Biochemist: How does a small protein hold on to a surface crowded with positive charge, where arginines sit beside a stretch of glycine and proline? That is the problem at this site on the ribosome-associated heat shock protein Hsp15 from Sphingomonadales.

The target sequence: MKAKTASRAAKTPEPGSEVIRIDKLLWFLRFVRNRTMAKRLSVKGHVRLNGRRVERAHTSVRAGDILTIPQGREVHVVRISKLPDRRGPPAAANSCFERLEPGRLN

The starting minibinder, 78 residues long: NMNDLIAELAWEFAKEFAKKYKLSEKEFWKFFDDLEEFVGDEADKLGEKGIKLSDEELLVFVYEKRKEFAKKYLKANQ

In silico complex, binder last:
């Protein structure tokens, strides 16, 4: 029998809460060049959120979450330290995440 | 890295353009997004043809494309 999802109660998101759609996040943080690619990447099941495959573009991401993002032959592991509210310059994007040890996609 | 430098320079270009032509905040963000899309598409055409540019050549190329976009924007908004 599985644990209920809502009983993480102390962390239930509020309207205007600290979540962002993963497709917006990928685009805002410049992991993809445009919105179309952000959506495609989000549904292919190759991005991982806290170790689990992401299959929907509207999957919620929070500060503290760890993303595994494939780019070419490499995979990039990042911890989201704060949520962006728009796509800005690289300095703003880079301030929103901490790059963890890069790995290879094999 | 080079991609980040190019994007930072595009940001500065867009900020200066918006100041000069008095773009609203909404117009600025659209201009910046469209600018980056245009330049990226032009660079992709080079890649499709197998053309490789040095870092210096790439910086010149993208600068010229930003100017081209700005001229088109002004013509379309007159």
């Amino acid at each position: 029998m599985k644990a209920k999802t809502a009983s993480r109660a102390a962390k239930t998101p509020e309207p205007g809460s600290e979540v962002i759609r993963i497709d917006k996040l990928l685009w805002f943080l410049r992991f993809v060049r445009n919105r179309t690619m952000a959506k495609r990447l989000s549904v292919k099941g190759h991005v991982r959120l806290n170790g689990r495959r992401v299959e929907r573009a509207h999957t919620s991401v929070r500060a503290g979450d760890i993303l595994t993002i494939p780019q070419g032959r490499e995979v990039h592991v990042v911890r989201i330290s704060k949520l962006p509210d728009r796509r800005g310059p690289p300095a703003a994007a880079n301030s929103c995440f901490e790059r963890l040890e890069p790995g290879r996609l094999n | 890295n080079m991609n980040d430098l190019i994007a930072e320079l595009a940001w500065e270009f867009a900020k200066e353009f918006a100041k000069k032509y008095k773009l609203s905040e909404k117009e600025f963000w659209k201009f910046f997004d469209d600018l980056e899309e245009f330049v990226g598409d032009e660079a992709d055409k080079l890649g499709e043809k197998g053309i490789k540019l040095s870092d210096e050549e790439l910086l010149v190329f993208v600068y010229e494309k930003r100017k081209e976009f700005a001229k088109k924007y002004l013509k379309a908004n007159q």

Structural biologist: The structures and outcomes here are all computed, and none comes from an assay. At the start, the binder's first helix lays Asp4, Ala7 and Glu8 against target Pro90, and Trp11 against Pro89. On its second helix, Trp29 meets target Arg86 and Phe32 covers Gly88. Binder Glu36 forms salt bridges with target Arg30 and Arg87, while Asp41 and Asp44 pair with target Arg33.

Biochemist: Take the claim that W11T would impair recognition of the target. True?

Structural biologist: True, recognition is predicted to suffer. Binder Trp11 rests on target Pro89, and with threonine there is no reliable model of the complex. Aromatic faces pair well with proline rings, and a short, branched threonine probably cannot supply that surface. The parent sequence, meaning the best so far, keeps Trp11.

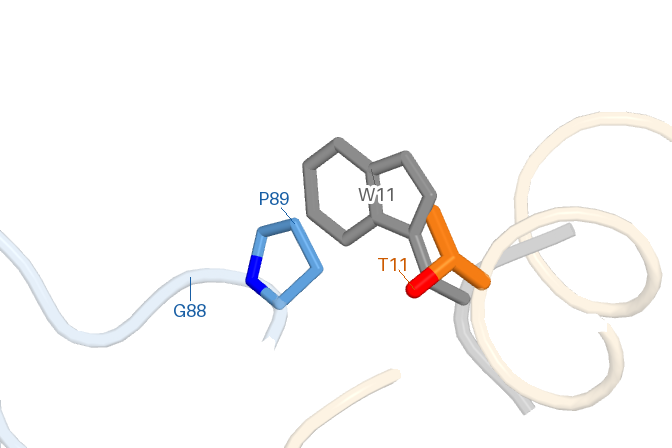
W11T overlaid on the parent's pose near target Gly88 and Pro89, with the old side chain gray, the new one orange and target residues blue. These views use one predicted model apiece and draw its polar contacts as dashes; the discussion ignores those that don't recur across predictions.

Biochemist: Is the E8K variant a stronger binder?

Structural biologist: No, it's predicted to be weaker. Glu8, on the first helix, touches target Pro90 and hydrogen bonds to the backbone of Ala91. The lysine variant cannot be placed with confidence, perhaps because it brings positive charge toward an already positive surface. Glu8 stays.

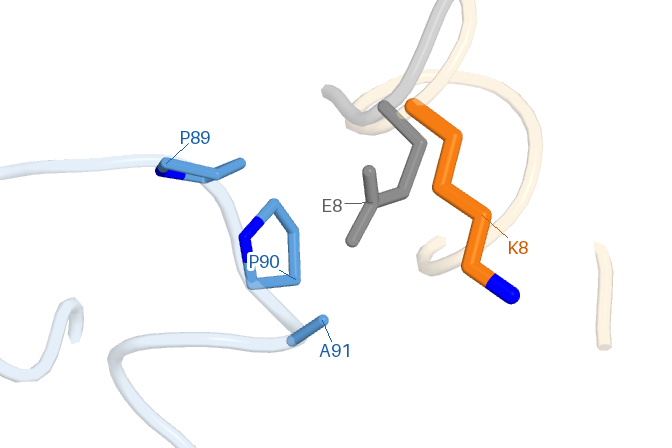
E8K overlaid on the parent's pose, with target Pro89, Pro90 and Ala91.

Biochemist: Suppose someone swaps in E37D. Would that be an upgrade for binding?

Structural biologist: Yes, a predicted upgrade. Glu37, on the second helix, only grazes target Arg33, and the shorter aspartate has no consistent partner in this variant. Elsewhere, binder Trp29 gains contact with target Gly88, and Glu8 loses its hydrogen bond to Ala91. These changes don't readily explain the gain. Asp37 joins the parent sequence.

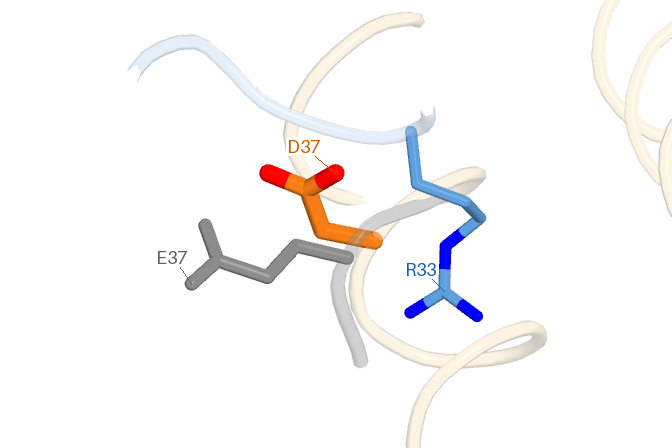
E37D beside target Arg33.

Biochemist: D4W would impair recognition. Is that true?

Structural biologist: True, and the predicted damage is large. Binder Asp4 sits against target Pro90, but with tryptophan no convincing bound arrangement emerges. The big ring may not fit at this end of the first helix, and the swap also removes a negative charge. Asp4 is retained.

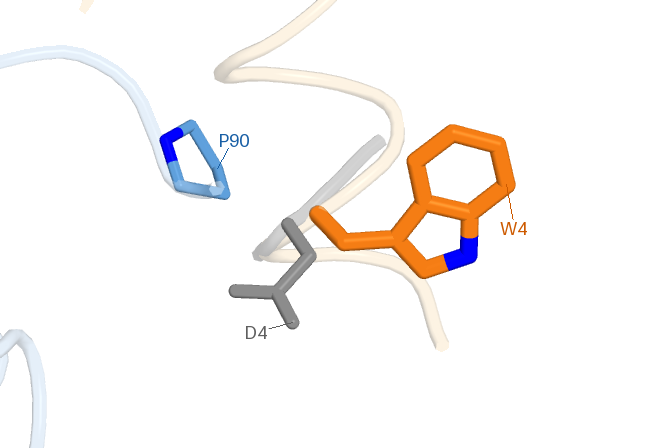
D4W overlaid on the parent's pose, next to target Pro90.

Biochemist: With Asp37 now in place, is the E8K variant a stronger binder?

Structural biologist: No, it's modelled as far weaker, with no dependable placement, and it is dropped. In this parent sequence, binder Glu8 touches target Pro90 without the Ala91 hydrogen bond, so losing that bond cannot be the whole objection to lysine. Charge reversal remains a plausible cause.

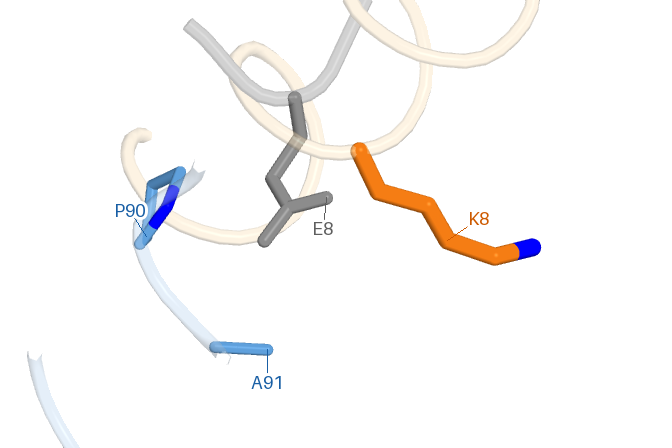
E8K overlaid on the parent's pose, with target Pro90 and Ala91.

Biochemist: Suppose E8F and W11I go in together. An upgrade?

Structural biologist: No, a steep predicted downgrade, so neither is kept. Binder Glu8 and Trp11 cover target Pro90 and Pro89 respectively, and the variant's position on the target is uncertain. One swap removes an acid and the other an aromatic ring; their shares of the damage cannot be separated.

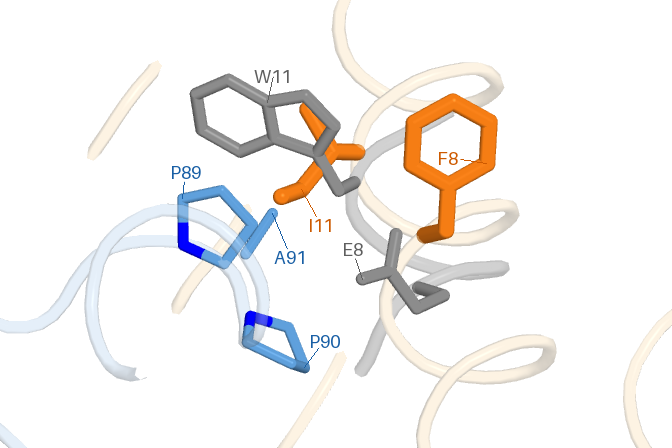
E8F and W11I overlaid on the parent's pose, with target Pro89, Pro90 and Ala91.

Biochemist: Would it be true to say that E8L impairs recognition?

Structural biologist: Yes, severely, in the prediction. Leucine could in principle replace the carbon surface that binder Glu8 offers target Pro90, yet no trustworthy complex results. Since a neutral residue fails as well as a positive one, I infer that the carboxylate itself matters. Glu8 remains.

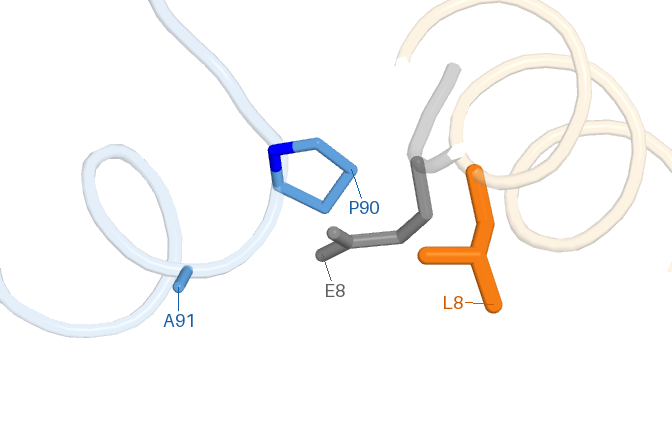
E8L near target Pro90 and Ala91.

Biochemist: Is the variant with both W11F and F32W a stronger binder?

Structural biologist: Yes, it's predicted to be stronger. Binder Phe11 still lies on target Pro89. Trp32 covers target Gly88 as phenylalanine does, and adds a hydrogen bond to the backbone of Arg87, chemistry that an indole NH allows. Binder Glu8 regains its bond to Ala91, while Trp29 loses Gly88 and Asp41 loses its salt bridge to Arg33. This variant alone cannot apportion credit, and both swaps enter the parent sequence.

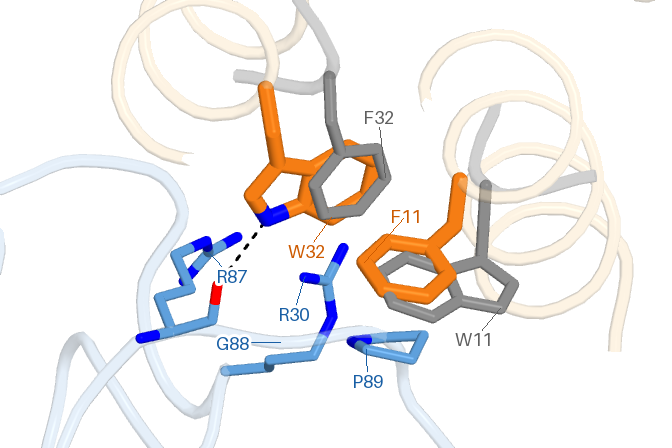
W11F and F32W with target Arg30, Arg87, Gly88 and Pro89.

Biochemist: Suppose someone swaps in W29I. Would binding benefit?

Structural biologist: No, that's a large computed downgrade. Trp29, on the second helix, leans on target Arg86, and the isoleucine variant has no well-defined bound position. A broad aromatic face suits arginine's long chain and flat, charged tip, which isoleucine probably cannot match. Trp29 stays.

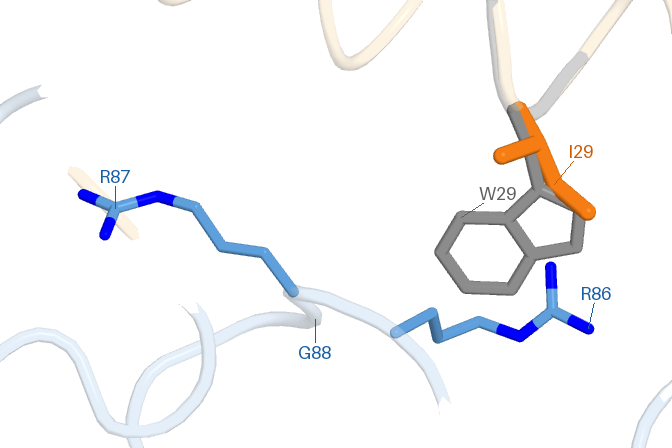
W29I overlaid on the parent's pose, with target Arg86, Arg87 and Gly88.

Biochemist: F11W, which restores the tryptophan, would impair recognition. True?

Structural biologist: Not true; recognition is expected to improve. Either ring rests on target Pro89, so the contacts look alike, though the larger indole may cover the proline better. Trp11 returns to the parent sequence. That leaves F32W as the only difference from the parent before the paired aromatic swaps, so it is favorable in its own right.

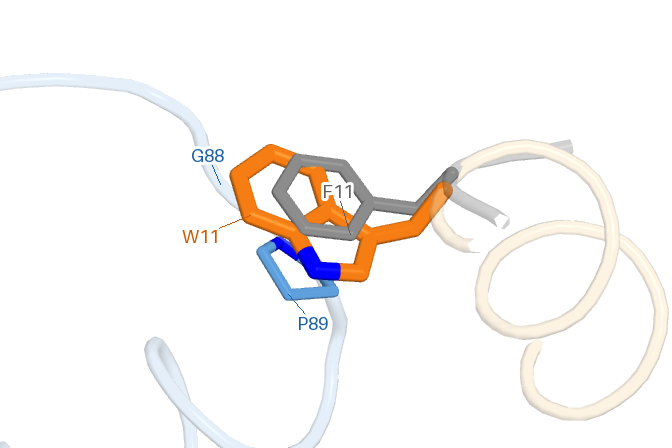
F11W beside target Gly88 and Pro89.

Biochemist: Is the W11L variant a stronger binder?

Structural biologist: No, far weaker by prediction, and Trp11 is kept. Its contact with target Pro89 gives way to a complex too uncertain to interpret. Leucine is hydrophobic, so greasiness alone seems insufficient. Alongside threonine and phenylalanine, it suggests that this position needs a flat aromatic face.

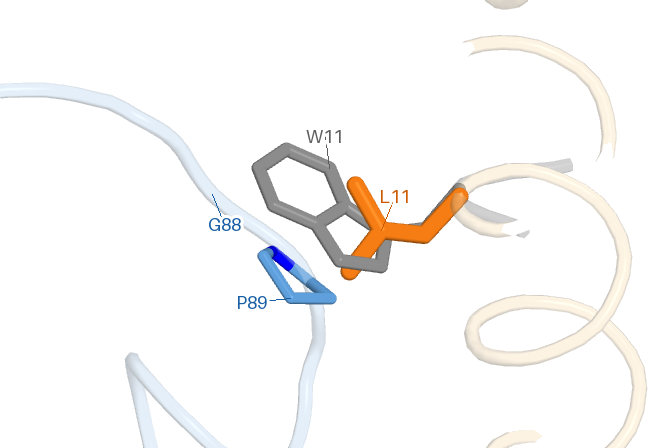
W11L overlaid on the parent's pose, with target Gly88 and Pro89.

Biochemist: Would swapping in D4S be an upgrade?

Structural biologist: No, a predicted downgrade. Binder Ser4 touches target Pro90 just as aspartate does, so the contact itself doesn't account for the loss. The missing negative charge may reduce longer-range attraction to the target. The parent sequence keeps Asp4.

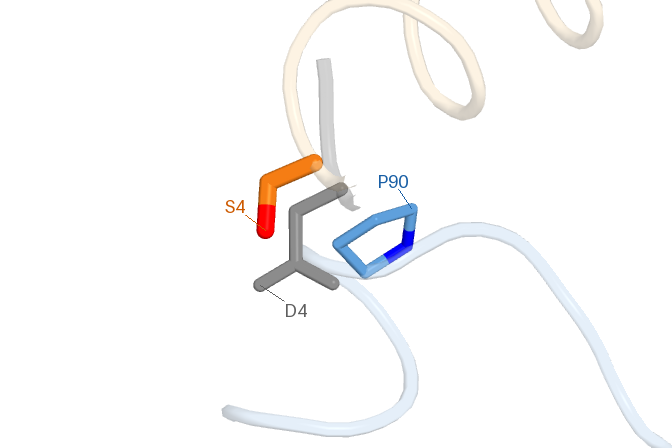
D4S near target Pro90, with the old binder overlaid on the new pose.

Biochemist: And the statement that D4L would impair recognition?

Structural biologist: True, with a large predicted loss. Where binder Asp4 meets target Pro90, leucine leaves no credible docking arrangement, and it is set aside. Leucine and tryptophan both cost more than serine did against its parent, which suggests that hydrophobic bulk adds a penalty beyond losing the charge.

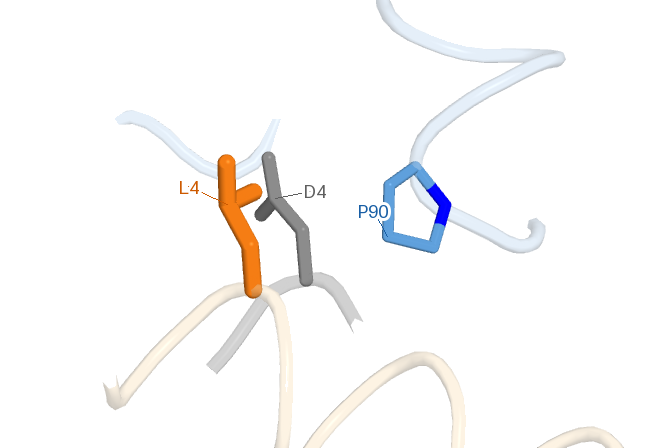
D4L beside target Pro90.

Biochemist: Is the A43V variant a stronger binder?

Structural biologist: Yes, it's predicted to be much stronger. Ala43, on the second helix, makes no lasting target contact, whereas valine reaches target Arg33. Binder Asp33 also gains packing and a hydrogen bond with target Trp27, plus a backbone hydrogen bond to Arg35, although Glu8 loses its bond to Ala91. The two extra methyl groups may help seat the helix along the target. Val43 is carried forward.

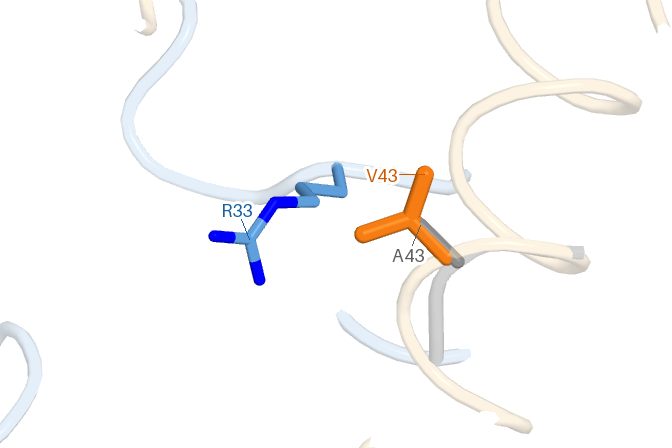
A43V near target Arg33, with the old binder overlaid on the new pose.

Biochemist: Suppose someone swaps in D41Q. Is that an upgrade?

Structural biologist: No, more of a wash in the prediction. Binder Asp41 now lies against target Asn34, and glutamine does the same, while binder Asp37 loses its packing on that asparagine. With no salt bridge at position 41 in this parent, the charge seems dispensable. The parent sequence is unchanged.

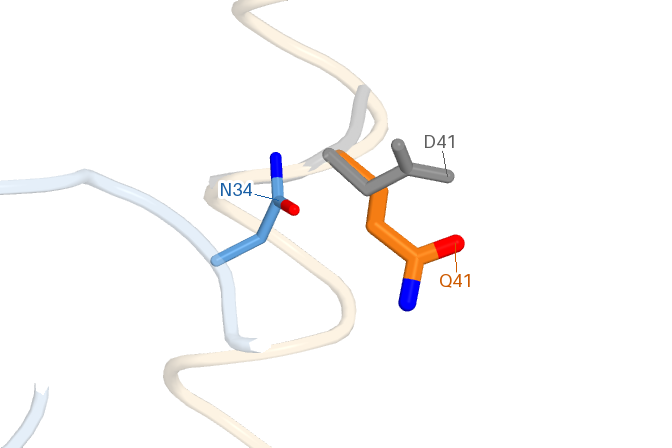
D41Q beside target Asn34.

Biochemist: D41S would impair recognition. True?

Structural biologist: Not true; predicted recognition stays steady. Serine also preserves the contact with target Asn34, and again binder Asp37 loses its packing there. Position 41 apparently accepts polar side chains of different lengths. With nothing gained, Asp41 stays.

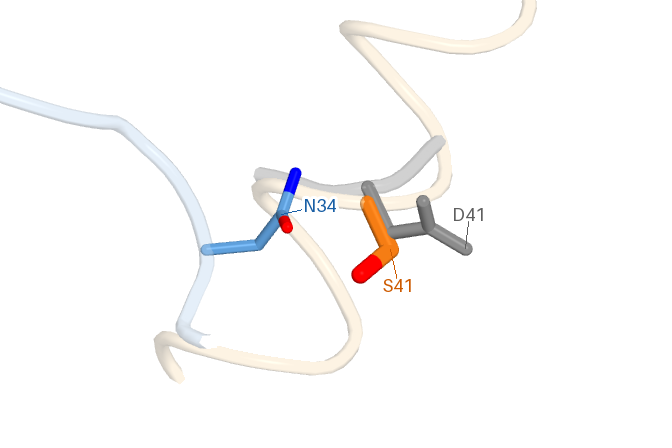
D41S beside target Asn34.

Biochemist: Does D37K make a stronger binder?

Structural biologist: No, a far weaker one, as modelled. In the current parent sequence, binder Asp37 nestles against target Trp27, Asn34 and Arg35, forming a salt bridge with Arg35 and a hydrogen bond to its backbone. The lysine variant cannot be reliably positioned, probably because attraction to that arginine becomes repulsion. Asp37 is retained.

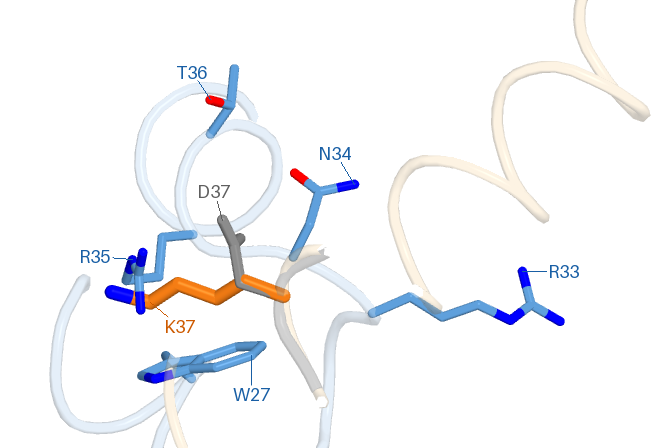
D37K overlaid on the parent's pose, with target Trp27, Arg33, Asn34, Arg35 and Thr36.

Biochemist: Suppose E36K goes in. Would that be an upgrade for binding?

Structural biologist: No, a major predicted downgrade. Binder Glu36 lies against target Trp27 and bridges both Arg30 and Arg87. Lysine would put a positive charge near two others, a likely reason that no convincing complex appears. Glu36 stays.

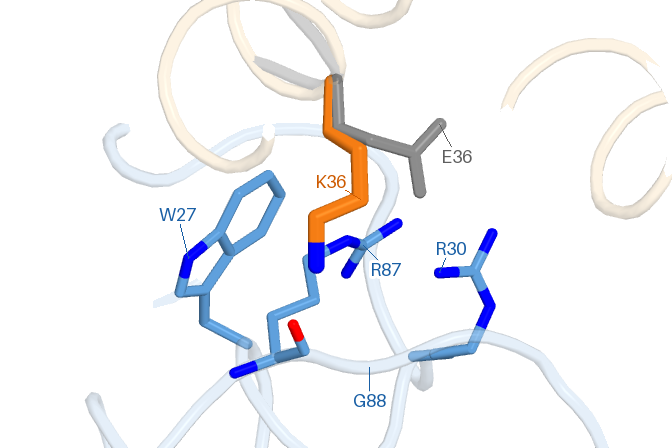
E36K overlaid on the parent's pose, with target Trp27, Arg30, Arg87 and Gly88.

Biochemist: Which variant ranks highest overall?

Structural biologist: The one carrying E37D, F32W and A43V. It is predicted to bind far better than the starting design, and its interface is modelled with confidence.

Its sequence: NMNDLIAELAWEFAKEFAKKYKLSEKEFWKFWDDLEDFVGDEVDKLGEKGIKLSDEELLVFVYEKRKEFAKKYLKANQ

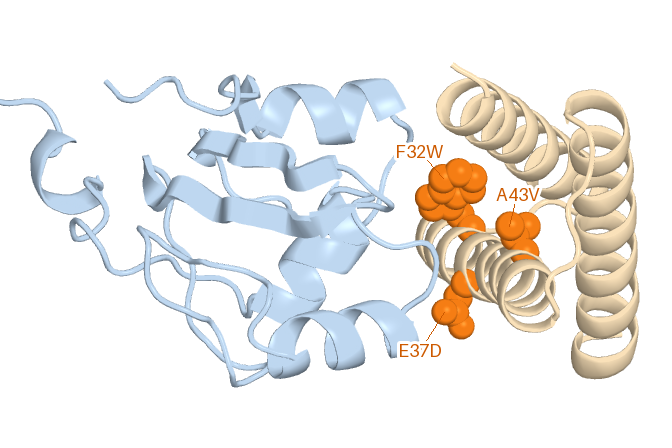
The whole final complex, with the target pale blue, the binder pale orange and the side chains that differ from the start as orange spheres.

Biochemist: So what does this target want from a binder?

Structural biologist: The predictions favor an acidic second helix facing the arginines. Binder Glu36 pairs with target Arg30 and Arg87; Asp33, Asp34 and Asp37 gather around target Arg35; and Asp44 pairs with target Arg33. Against that same arginine, binder position 43 does much better with valine than with alanine. Position 37 prefers aspartate to glutamate, while position 41 tolerates glutamine or serine.

Along the target's loop, they favor broad aromatic rings: binder Trp29 on Arg86, Trp32 on Gly88 with a hydrogen bond to the Arg87 backbone, and Trp11 on Pro89. Around target Pro90, where binder Ala7 also sits, they favor keeping the acids Asp4 and Glu8.

The changes to avoid, by these predictions, are lysine at binder positions 8, 36 or 37, hydrophobic replacements for the acids at 4 and 8, and nonaromatic side chains at 11 or 29.